The target was an SRPBCC family protein from Actinomycetes.

Target sequence: MRLRRRAVPEPVRHRDSLLPGERVLAWATLPRAGRARSYAVATQRALHAEVLPTGRVPWDAVVRASWDEPWLDVLVDVAGAGRRRVRLELTEPGEVPVVVRERVNASIVVAQRVELRDNAGARLVGRRGSDDGVLRWDVVFDAGLDPQDPMLRDLAEAALAELRSGWGV

Starting minibinder sequence: MIKTEEEVKKEIEKRLEEAKKEGKDKFTIEVSPSVPSSAFKNYRSSIIFEIDEGNIDKLTIDLKKLLKK

Here is the predicted structure of the unmutated complex.
């Protein structure tokens, strides 16, 4: 049982990257850059840190996440800009790793493995945008498959179209 | 794939005993994304997690961290 919560630092409570209606669920201390204190902040909608694109990424843009104390490692997929790997050293992690795991998992509304051919498969992953509610779809081929193989791509697109039709798109 | 909080707890206890006997430093289990973090709260300081692009949620227990107190 916890004795009490840490007080929420003023820079976290008043962070410029917070959108209206965002609630701070957890924050973590990052290493100082000179005399400035820096924080990573997790909300119900997004991960906030200065190193992230625009200082904030919604949970559905986090396509891979890992925690190995003190390192929080995320792969973010920014539409039109490609993928960026970001590593954050959480000197005082608080509950940020817990919230990241729970929010990244919650952003995925469907994940389904399909056989494309002869033990060759892919996972079809649908994520719901935490800001806009829009479903976004990815295909993740099994390791060792060529994602540029035209036949695998055609089979995966057909499987995804079937899955999408169940979700009203 | 481990789907419930009860299954996570049992699997961790089983794998800890095996790892101690075998002298292993770590072991990994795959869990359903629906398993809450409270299911492994007693091991949080020892846990490495990874959620990959395909939504596979892996937990690694680091015995060096766990056993050193």
């Amino acid at each position: 049982m916890r004795l009490r919560r840490r007080a929420v630092p003023e820079p976290v409570r008043h962070r410029d990257s917070l959108l209206p209606g965002e609630r701070v669920l957890a924050w973590a201390t990052l290493p100082r850059a000179g005399r400035a204190r820096s924080y990573a902040v997790a909300t119900q909608r997004a991960l906030h840190a200065e190193v992230l694109p625009t200082g904030r990424v919604p949970w559905d843009a986090v396509v891979r996440a890992s925690w190995d104390e003190p390192w929080l490692d995320v792969l973010v997929d920014v539409a039109g800009a490609g993928r960026r790997r970001v590593r954050l050293e959480l000197t005082e992690p608080g509950e940020v790793p817990v919230v990241v795991r729970e929010r990244v998992n919650a952003s995925i509304v469907v994940a389904q493995r399909v056989e494309l051919r002869d033990n060759a498969g892919a996972r079809l992953v649908g994520r719901r945008g935490s800001d806009d509610g829009v479903l976004r779809w990815d295909v993740v081929f099994d390791a060792g498959l060529d994602p540029q193989d035209p036949m695998l791509r055609d089979l995966a697109e057909a499987a995804l179209a079937e899955l999408r039709s169940g979700w009203g798109v | 794939m481990i789907k419930t909080e009860e299954e996570v707890k049992k699997e961790i206890e089983k794998r800890l005993e095996e790892a101690k006997k075998e002298g292993k430093d770590k072991f990994t289990i795959e869990v359903s994304p629906s398993v809450p973090s409270s299911a492994f709260k007693n091991y949080r300081s020892s846990i490495i997690f990874e959620i990959d692009e395909g939504n596979i949620d892996k937990l690694t227990i680091d015995l060096k961290k766990l056993l050193k107190k």

All structures and binding outcomes described here were computational predictions, and none was measured experimentally.

The first mutant, p.Lys41Gln, was predicted to bind better than the starting design and became the baseline. Neither residue at this binder loop position made steady contact with the target. Elsewhere, binder Glu53 settled against target Val63 and binder Asn55 left target Ala111, shifts that did not clearly explain the gain.

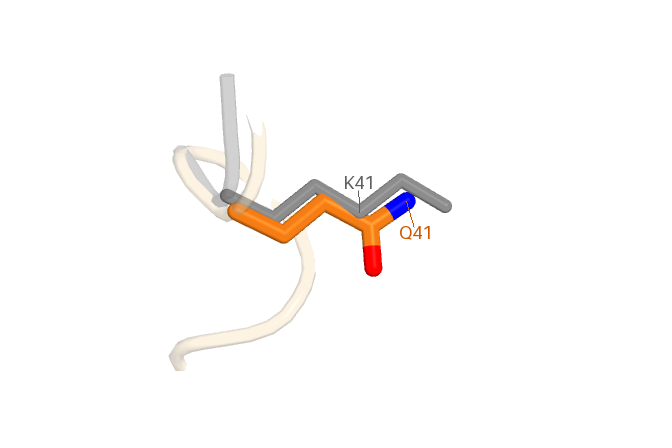
The p.Lys41Gln site, with no target residue near enough to draw; close-ups show old side chains in gray, new ones in orange and target residues in blue. Here and below, any dashes link polar atoms that lie close in one sampled model; the text goes by what most predictions agree on, which may be fewer bonds.

Combining p.Val35Glu, p.Phe40Trp, p.Ile48Tyr and p.Asp52Leu sharply decreased predicted affinity. In the baseline, binder Val35 and Phe40 had contacted target Arg101, binder Ile48 had rested on target Asp68, and binder Asp52 had formed a salt bridge with target Arg64. Leucine could not supply that charge, but the mutant had no reliable pose and no single mutation could be blamed.

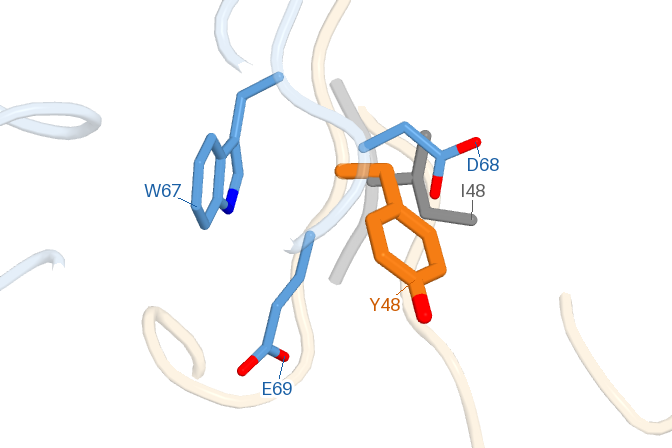
The p.Ile48Tyr site beside target Trp67, Asp68 and Glu69.

The mutant carrying p.Ile48Met, p.Phe49Ala, p.Ile51Val and p.Ile56Lys was predicted to bind far worse. Phe49 and Ile51, on the binder's second strand, had made backbone hydrogen bonds with target Trp67 and Ala65, respectively, while covering target Pro97, Arg101 and Val104. Smaller side chains may have left this surface underfilled, although the complex could not be modelled with confidence.

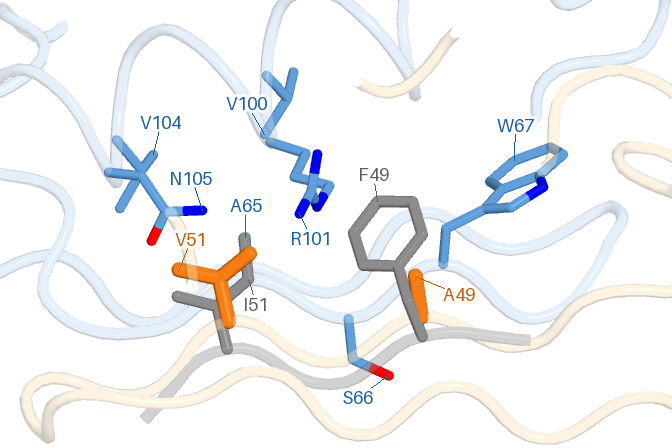
Mutations p.Ile51Val and p.Phe49Ala with target Ala65, Trp67, Arg101 and Val104.

Together, p.Ser32Trp, p.Phe40Tyr, p.Arg44Pro and p.Ile51Trp were computed to be highly unfavorable. Proline removed the charge with which binder Arg44 had paired with target Glu95, and tryptophan may have been too bulky for the space binder Ile51 had filled against target Arg101 and Val104. Without a dependable pose, both explanations remained tentative.

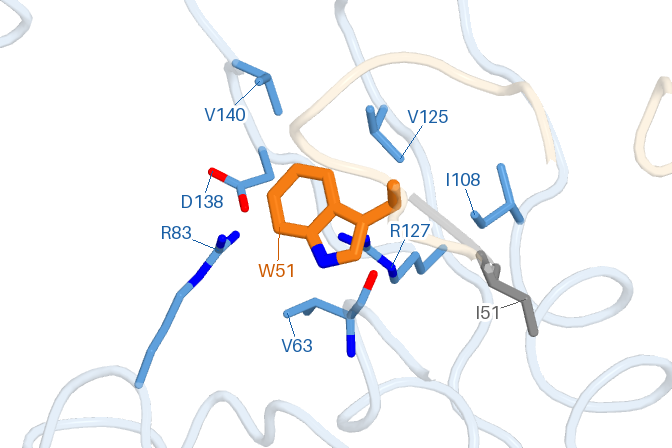
Mutation p.Ile51Trp laid onto the earlier pose, near target Val63, Ile108, Val125 and Arg127.

Predicted affinity fell steeply with p.Val31Glu, p.Pro36His, p.Arg44Trp and p.Asp52Tyr. Binder Val31 and Pro36 had only grazed the target, whereas binder Arg44 and Asp52 had formed salt bridges with target Glu95 and Arg64. Exchanging those charges for aromatic rings plausibly contributed, though the mutant's placement was uncertain.

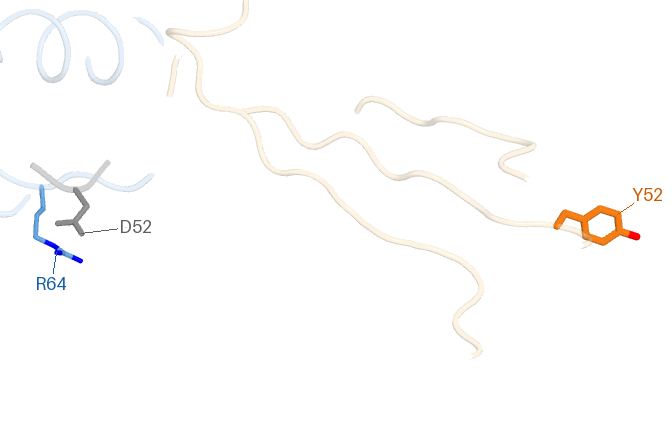
Mutation p.Asp52Tyr laid onto the earlier pose, beside target Arg64.

The set p.Val35Ser, p.Phe40Ile, p.Ile51Phe and p.Glu53Pro was predicted to weaken binding greatly. Binder Glu53 had made a backbone hydrogen bond with target Val63 and salt bridges with target Arg83 and Arg127. Proline, lacking both a charge and an amide hydrogen, may have disrupted this arrangement, but no trustworthy structure emerged and its effect was not isolated.

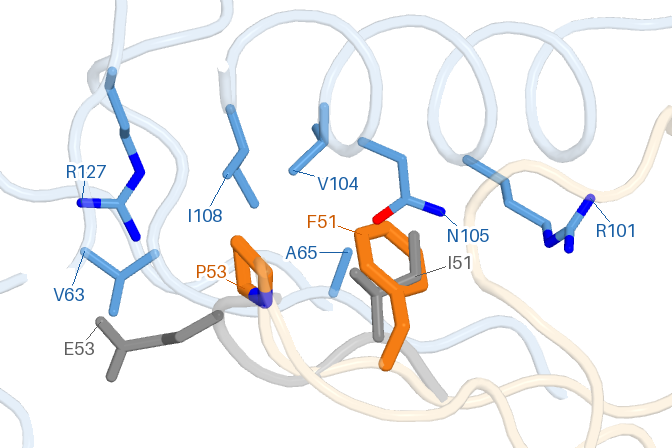
Mutations p.Glu53Pro and p.Ile51Phe with target Val63, Ala65, Val104 and Arg127.

A mutant with p.Arg44Lys, p.Ile47Arg, p.Phe49Tyr and p.Asn55Ile was predicted to bind much worse. Binder Tyr49 kept the phenylalanine's contacts and added a hydrogen bond to the backbone of target Pro97, while binder Ile55 gained target Ala111 and binder Arg47 stayed peripheral. Binder Lys44, however, lost the arginine's hold on target Glu95 and Val98, which may have helped outweigh those additions.

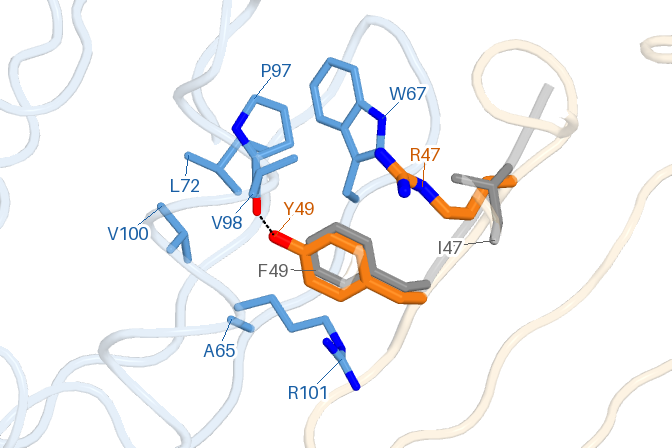
Mutations p.Phe49Tyr and p.Ile47Arg near target Trp67, Pro97, Val98 and Arg101.

On its own, p.Phe40Leu was computed to be strongly unfavorable. The phenylalanine in this binder loop had lain against target Arg101, which leucine scarcely reached. A flat aromatic ring probably suited the arginine better than a shorter, branched side chain.

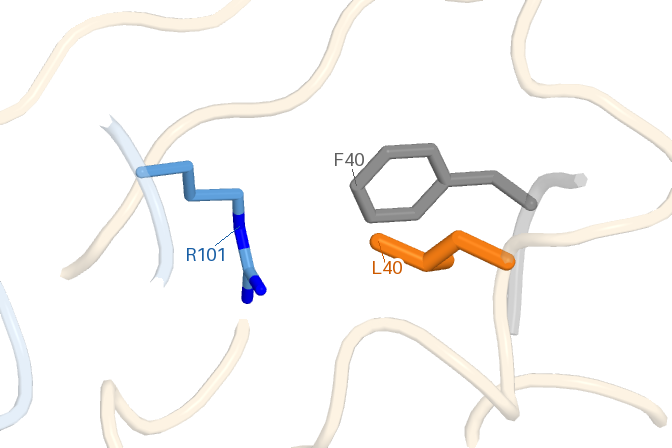
The p.Phe40Leu site with target Arg101.

Predicted affinity decreased with p.Arg44Asn. The salt bridge from this binder loop to target Glu95 disappeared, and contact with target Val98 became marginal, suggesting that asparagine lacked the necessary charge and reach.

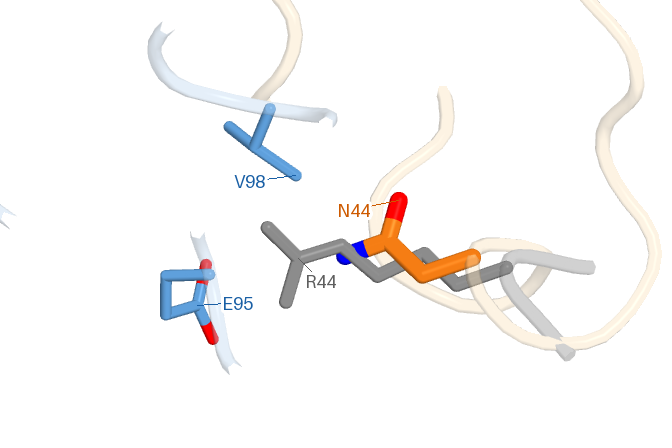
The p.Arg44Asn site with target Glu95 and Val98.

In the binder's second helix, p.Lys65Arg was predicted to strengthen binding, and it joined p.Lys41Gln in the baseline. Both lysine and arginine formed a salt bridge with target Asp68, so the broader guanidinium group may simply have offered better pairing geometry. The gain came even though binder Arg44 no longer rested on target Val98.

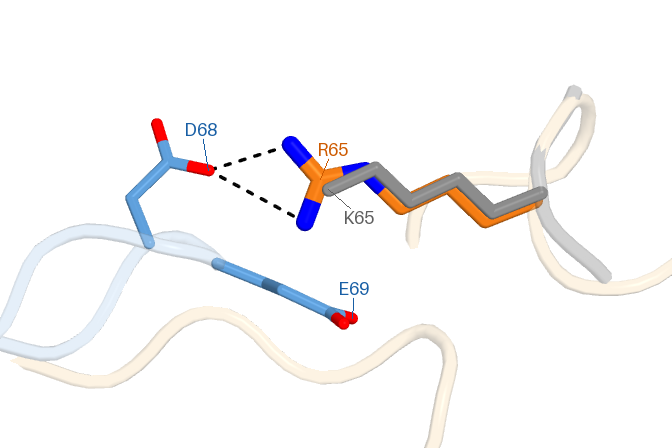
The p.Lys65Arg site with target Asp68 and Glu69.

Reversing that charge with p.Arg65Glu markedly decreased predicted affinity. Binder Glu65 held no steady target contact and was presumably repelled by target Asp68. New packing between binder Ile51 and target Ala65 did not compensate.

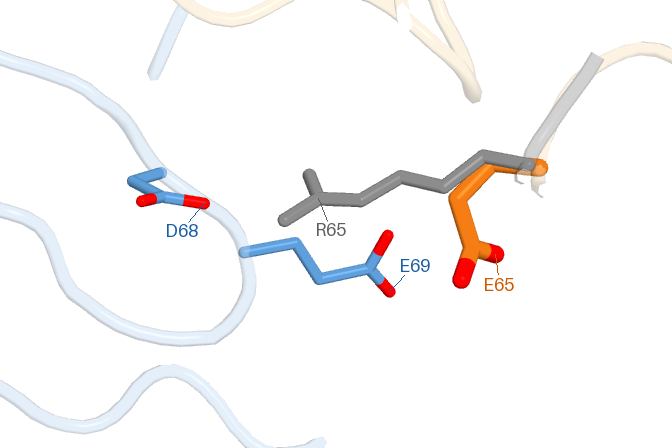
The p.Arg65Glu site with target Asp68 and Glu69.

The mutant bearing p.Ile47Val, p.Ile48Arg, p.Phe49Ile and p.Asp52Asn was predicted to bind far worse. All lay on the binder's second strand, where Phe49 had nestled among target Trp67, Pro97 and Arg101, and binder Ile48 and Asp52 had met target Asp68 and Arg64. Loss of the ring was one plausible cause, but the new pose was too uncertain to interpret.

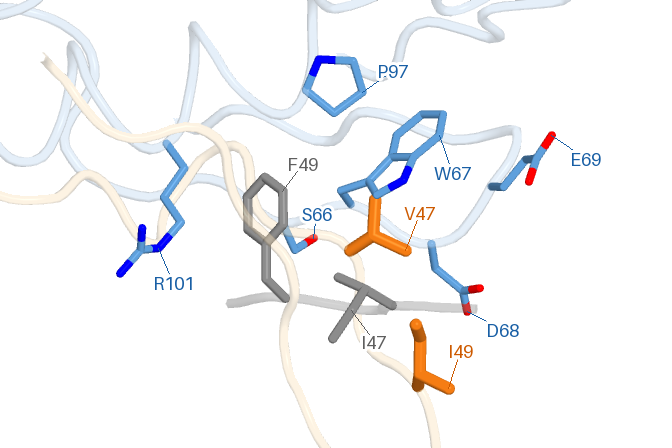
Mutations p.Phe49Ile and p.Ile47Val laid onto the earlier pose, near target Trp67, Pro97 and Arg101.

Introducing p.Val35Asn, p.Ser37Tyr, p.Ile48Leu and p.Arg65Pro was computed to be very unfavorable. Binder Tyr37 leaned on target Arg101 and Glu102 without the serine's hydrogen bonds, and binder Asn35 lost the backbone bond to target Arg101. Binder Leu48 only brushed target Asp68, and binder Pro65 gave up the salt bridge to it. These losses could not be weighed separately.

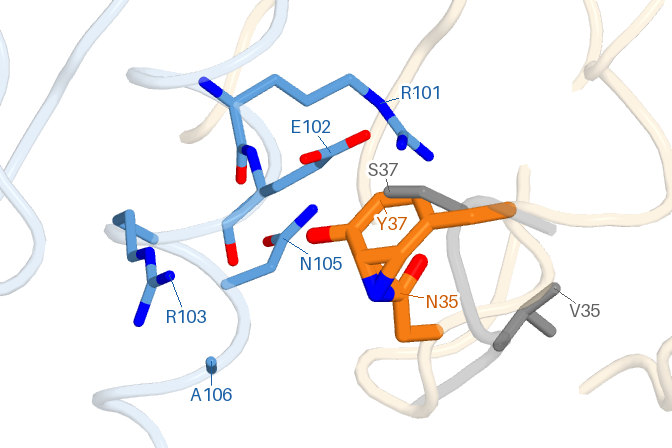
Mutations p.Ser37Tyr and p.Val35Asn near target Arg101, Glu102 and Asn105, with the old binder laid onto the new pose.

The loop mutation p.Gly54Tyr was predicted to weaken binding. Where glycine had hardly engaged the target, tyrosine reached target Val140 and made a backbone hydrogen bond to target Arg123. However, binder Glu53 lost its own bond to that arginine and its packing against target Val63, and binder Pro33 lost its bond to target Asn105. The added bulk apparently displaced existing interactions.

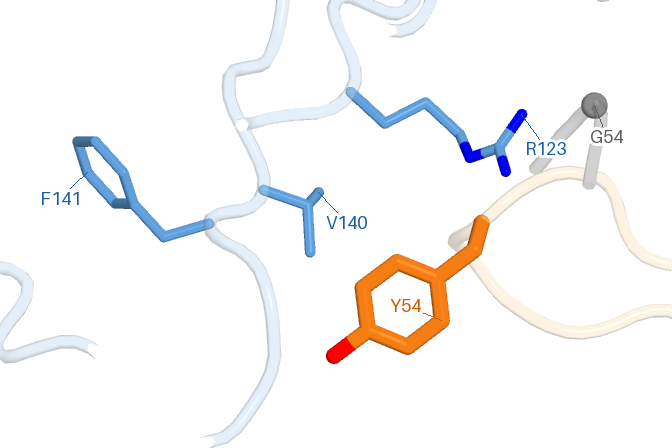
Mutation p.Gly54Tyr near target Arg123, Val140 and Phe141, with the old binder laid onto the new pose.

When p.Phe40Leu recurred, now on the baseline containing Arg65, predicted affinity decreased. Leucine again made only glancing contact with target Arg101. In addition, binder Pro33 lost its hydrogen bond to target Asn105, and binder Glu53 its salt bridge to target Arg127.

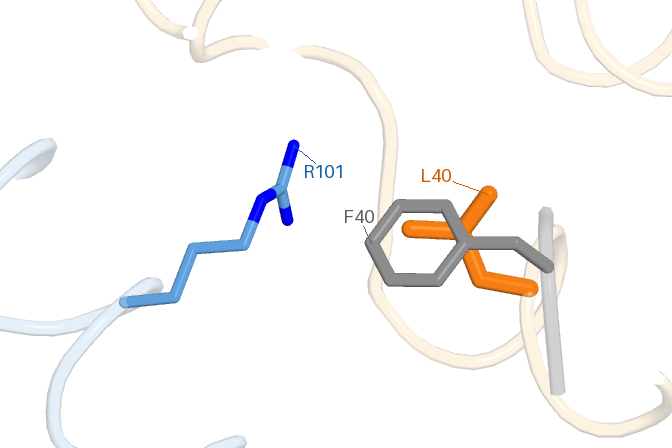
Mutation p.Phe40Leu beside target Arg101.

The p.Phe40Ile mutant was predicted to bind worse. Isoleucine kept no steady contact with target Arg101, supporting the inference that hydrophobicity alone could not replace the ring's shape and reach.

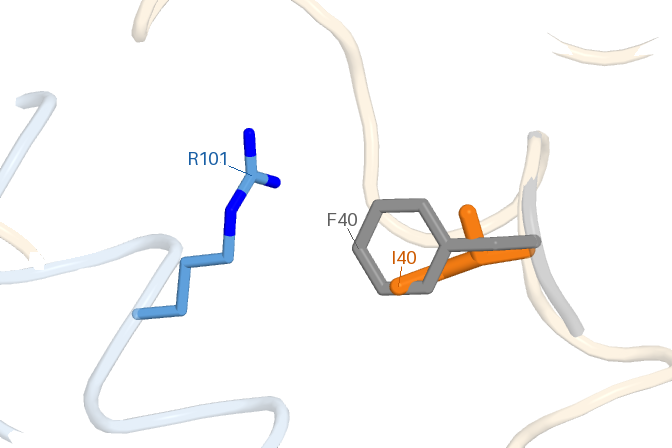
The p.Phe40Ile site with target Arg101.

Mutation p.Arg44Asp was computed to be unfavorable. It replaced the salt bridge to target Glu95 with a close approach of like charges, probably turning attraction into repulsion.

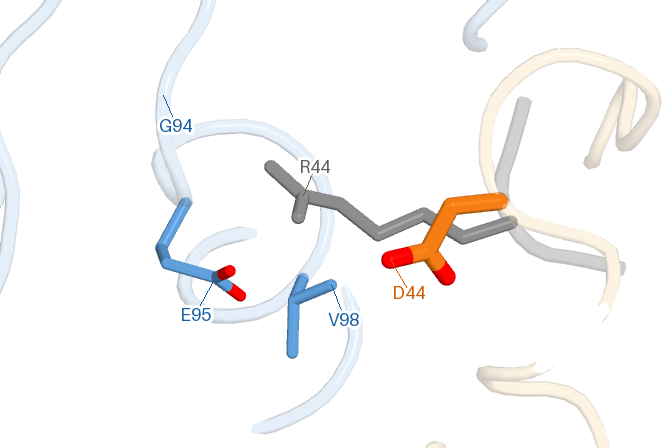
The p.Arg44Asp site with target Gly94, Glu95 and Val98.

With p.Arg65His, predicted affinity dropped substantially. Histidine formed a hydrogen bond with target Glu69 in place of the salt bridge to target Asp68. Being shorter and mostly uncharged, it was probably a poor partner for this acidic patch.

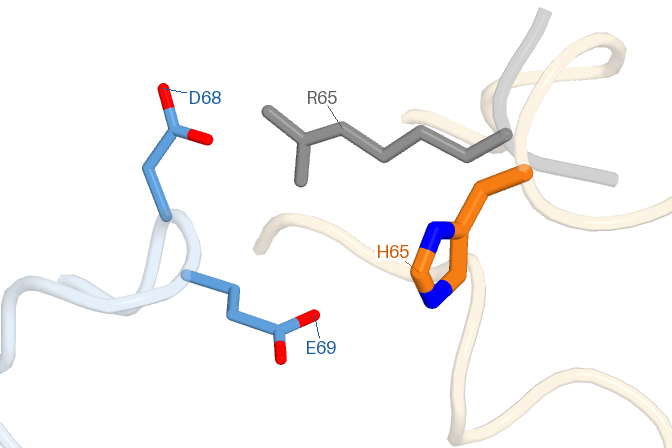
The p.Arg65His site with target Asp68 and Glu69.

The mutant combining p.Glu53Val, p.Asp57Gln, p.Leu59Ile and p.Lys68Arg was predicted to bind better and became the baseline. Binder Val53 kept the backbone bond to target Val63 and fitted against target Val63, Ile108 and Arg127, shedding the glutamate's salt bridges but also its likely repulsion from target Asp138. On the binder's third strand, Gln57 hydrogen-bonded to target Arg101 in place of a salt bridge and retained target Asn105, while binder Ile59 just reached target Arg101. Binder Arg68 formed a new salt bridge with target Glu69. Meanwhile, binder Ser37 lost its backbone bond to target Glu102, and binder Phe40 its packing against target Arg101. No individual mutation could be credited.

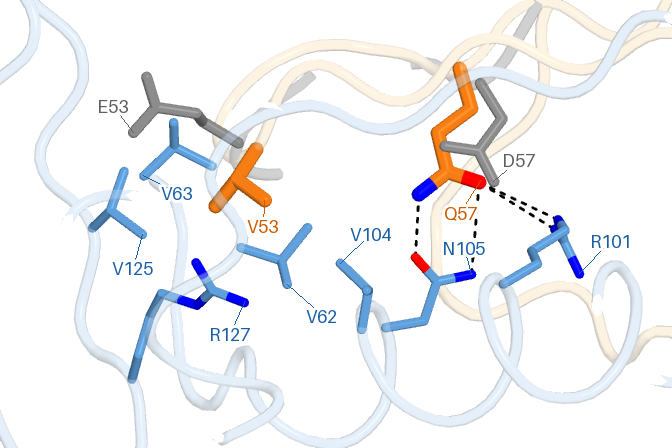
Mutations p.Glu53Val and p.Asp57Gln with target Val63, Arg101, Asn105 and Arg127.

This mutant was the best design overall and was predicted to bind far better than the start, with a confidently modelled interface. It carried p.Lys41Gln, p.Glu53Val, p.Asp57Gln, p.Leu59Ile, p.Lys65Arg and p.Lys68Arg.

Final sequence: MIKTEEEVKKEIEKRLEEAKKEGKDKFTIEVSPSVPSSAFQNYRSSIIFEIDVGNIQKITIDLKRLLRK

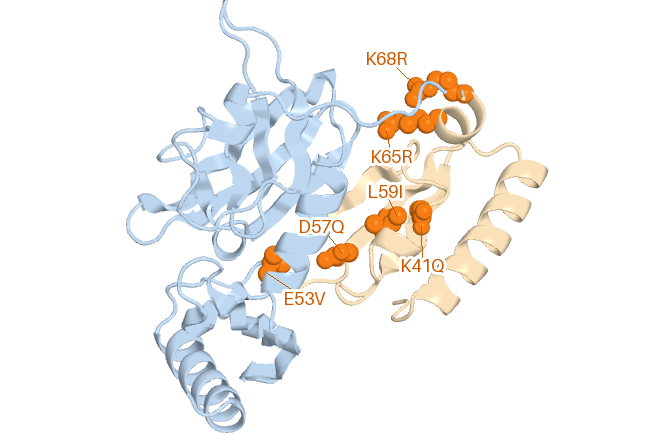
The final complex, with the target in pale blue, the binder in pale orange and side chains differing from the start as orange spheres.

Overall, the predictions favored a binder whose Phe49, Ile51 and Val53 paired their backbones with target Trp67, Ala65 and Val63 and laid hydrophobic side chains on the adjoining surface. Around this core, binder Pro33, Val35, Ser37 and Gln57 supplied hydrogen bonds to the target helix bearing Arg101, Glu102 and Asn105. Complementary charges lined the edges, with binder Asp52 opposite target Arg64, and binder Arg65 and Arg68 opposite target Asp68 and Glu69.

Single mutations supported arginine at binder positions 44 and 65, phenylalanine at 40, glutamine at 41 and glycine at 54, although of these only position 65 was among the final design's main contacts. The predictions disfavored acidic or neutral replacements for those arginines, branched aliphatic residues at 40 and a bulky ring at 54. Every mutant that altered binder Phe49 or Ile51 was also predicted to bind far worse, though each carried other mutations as well.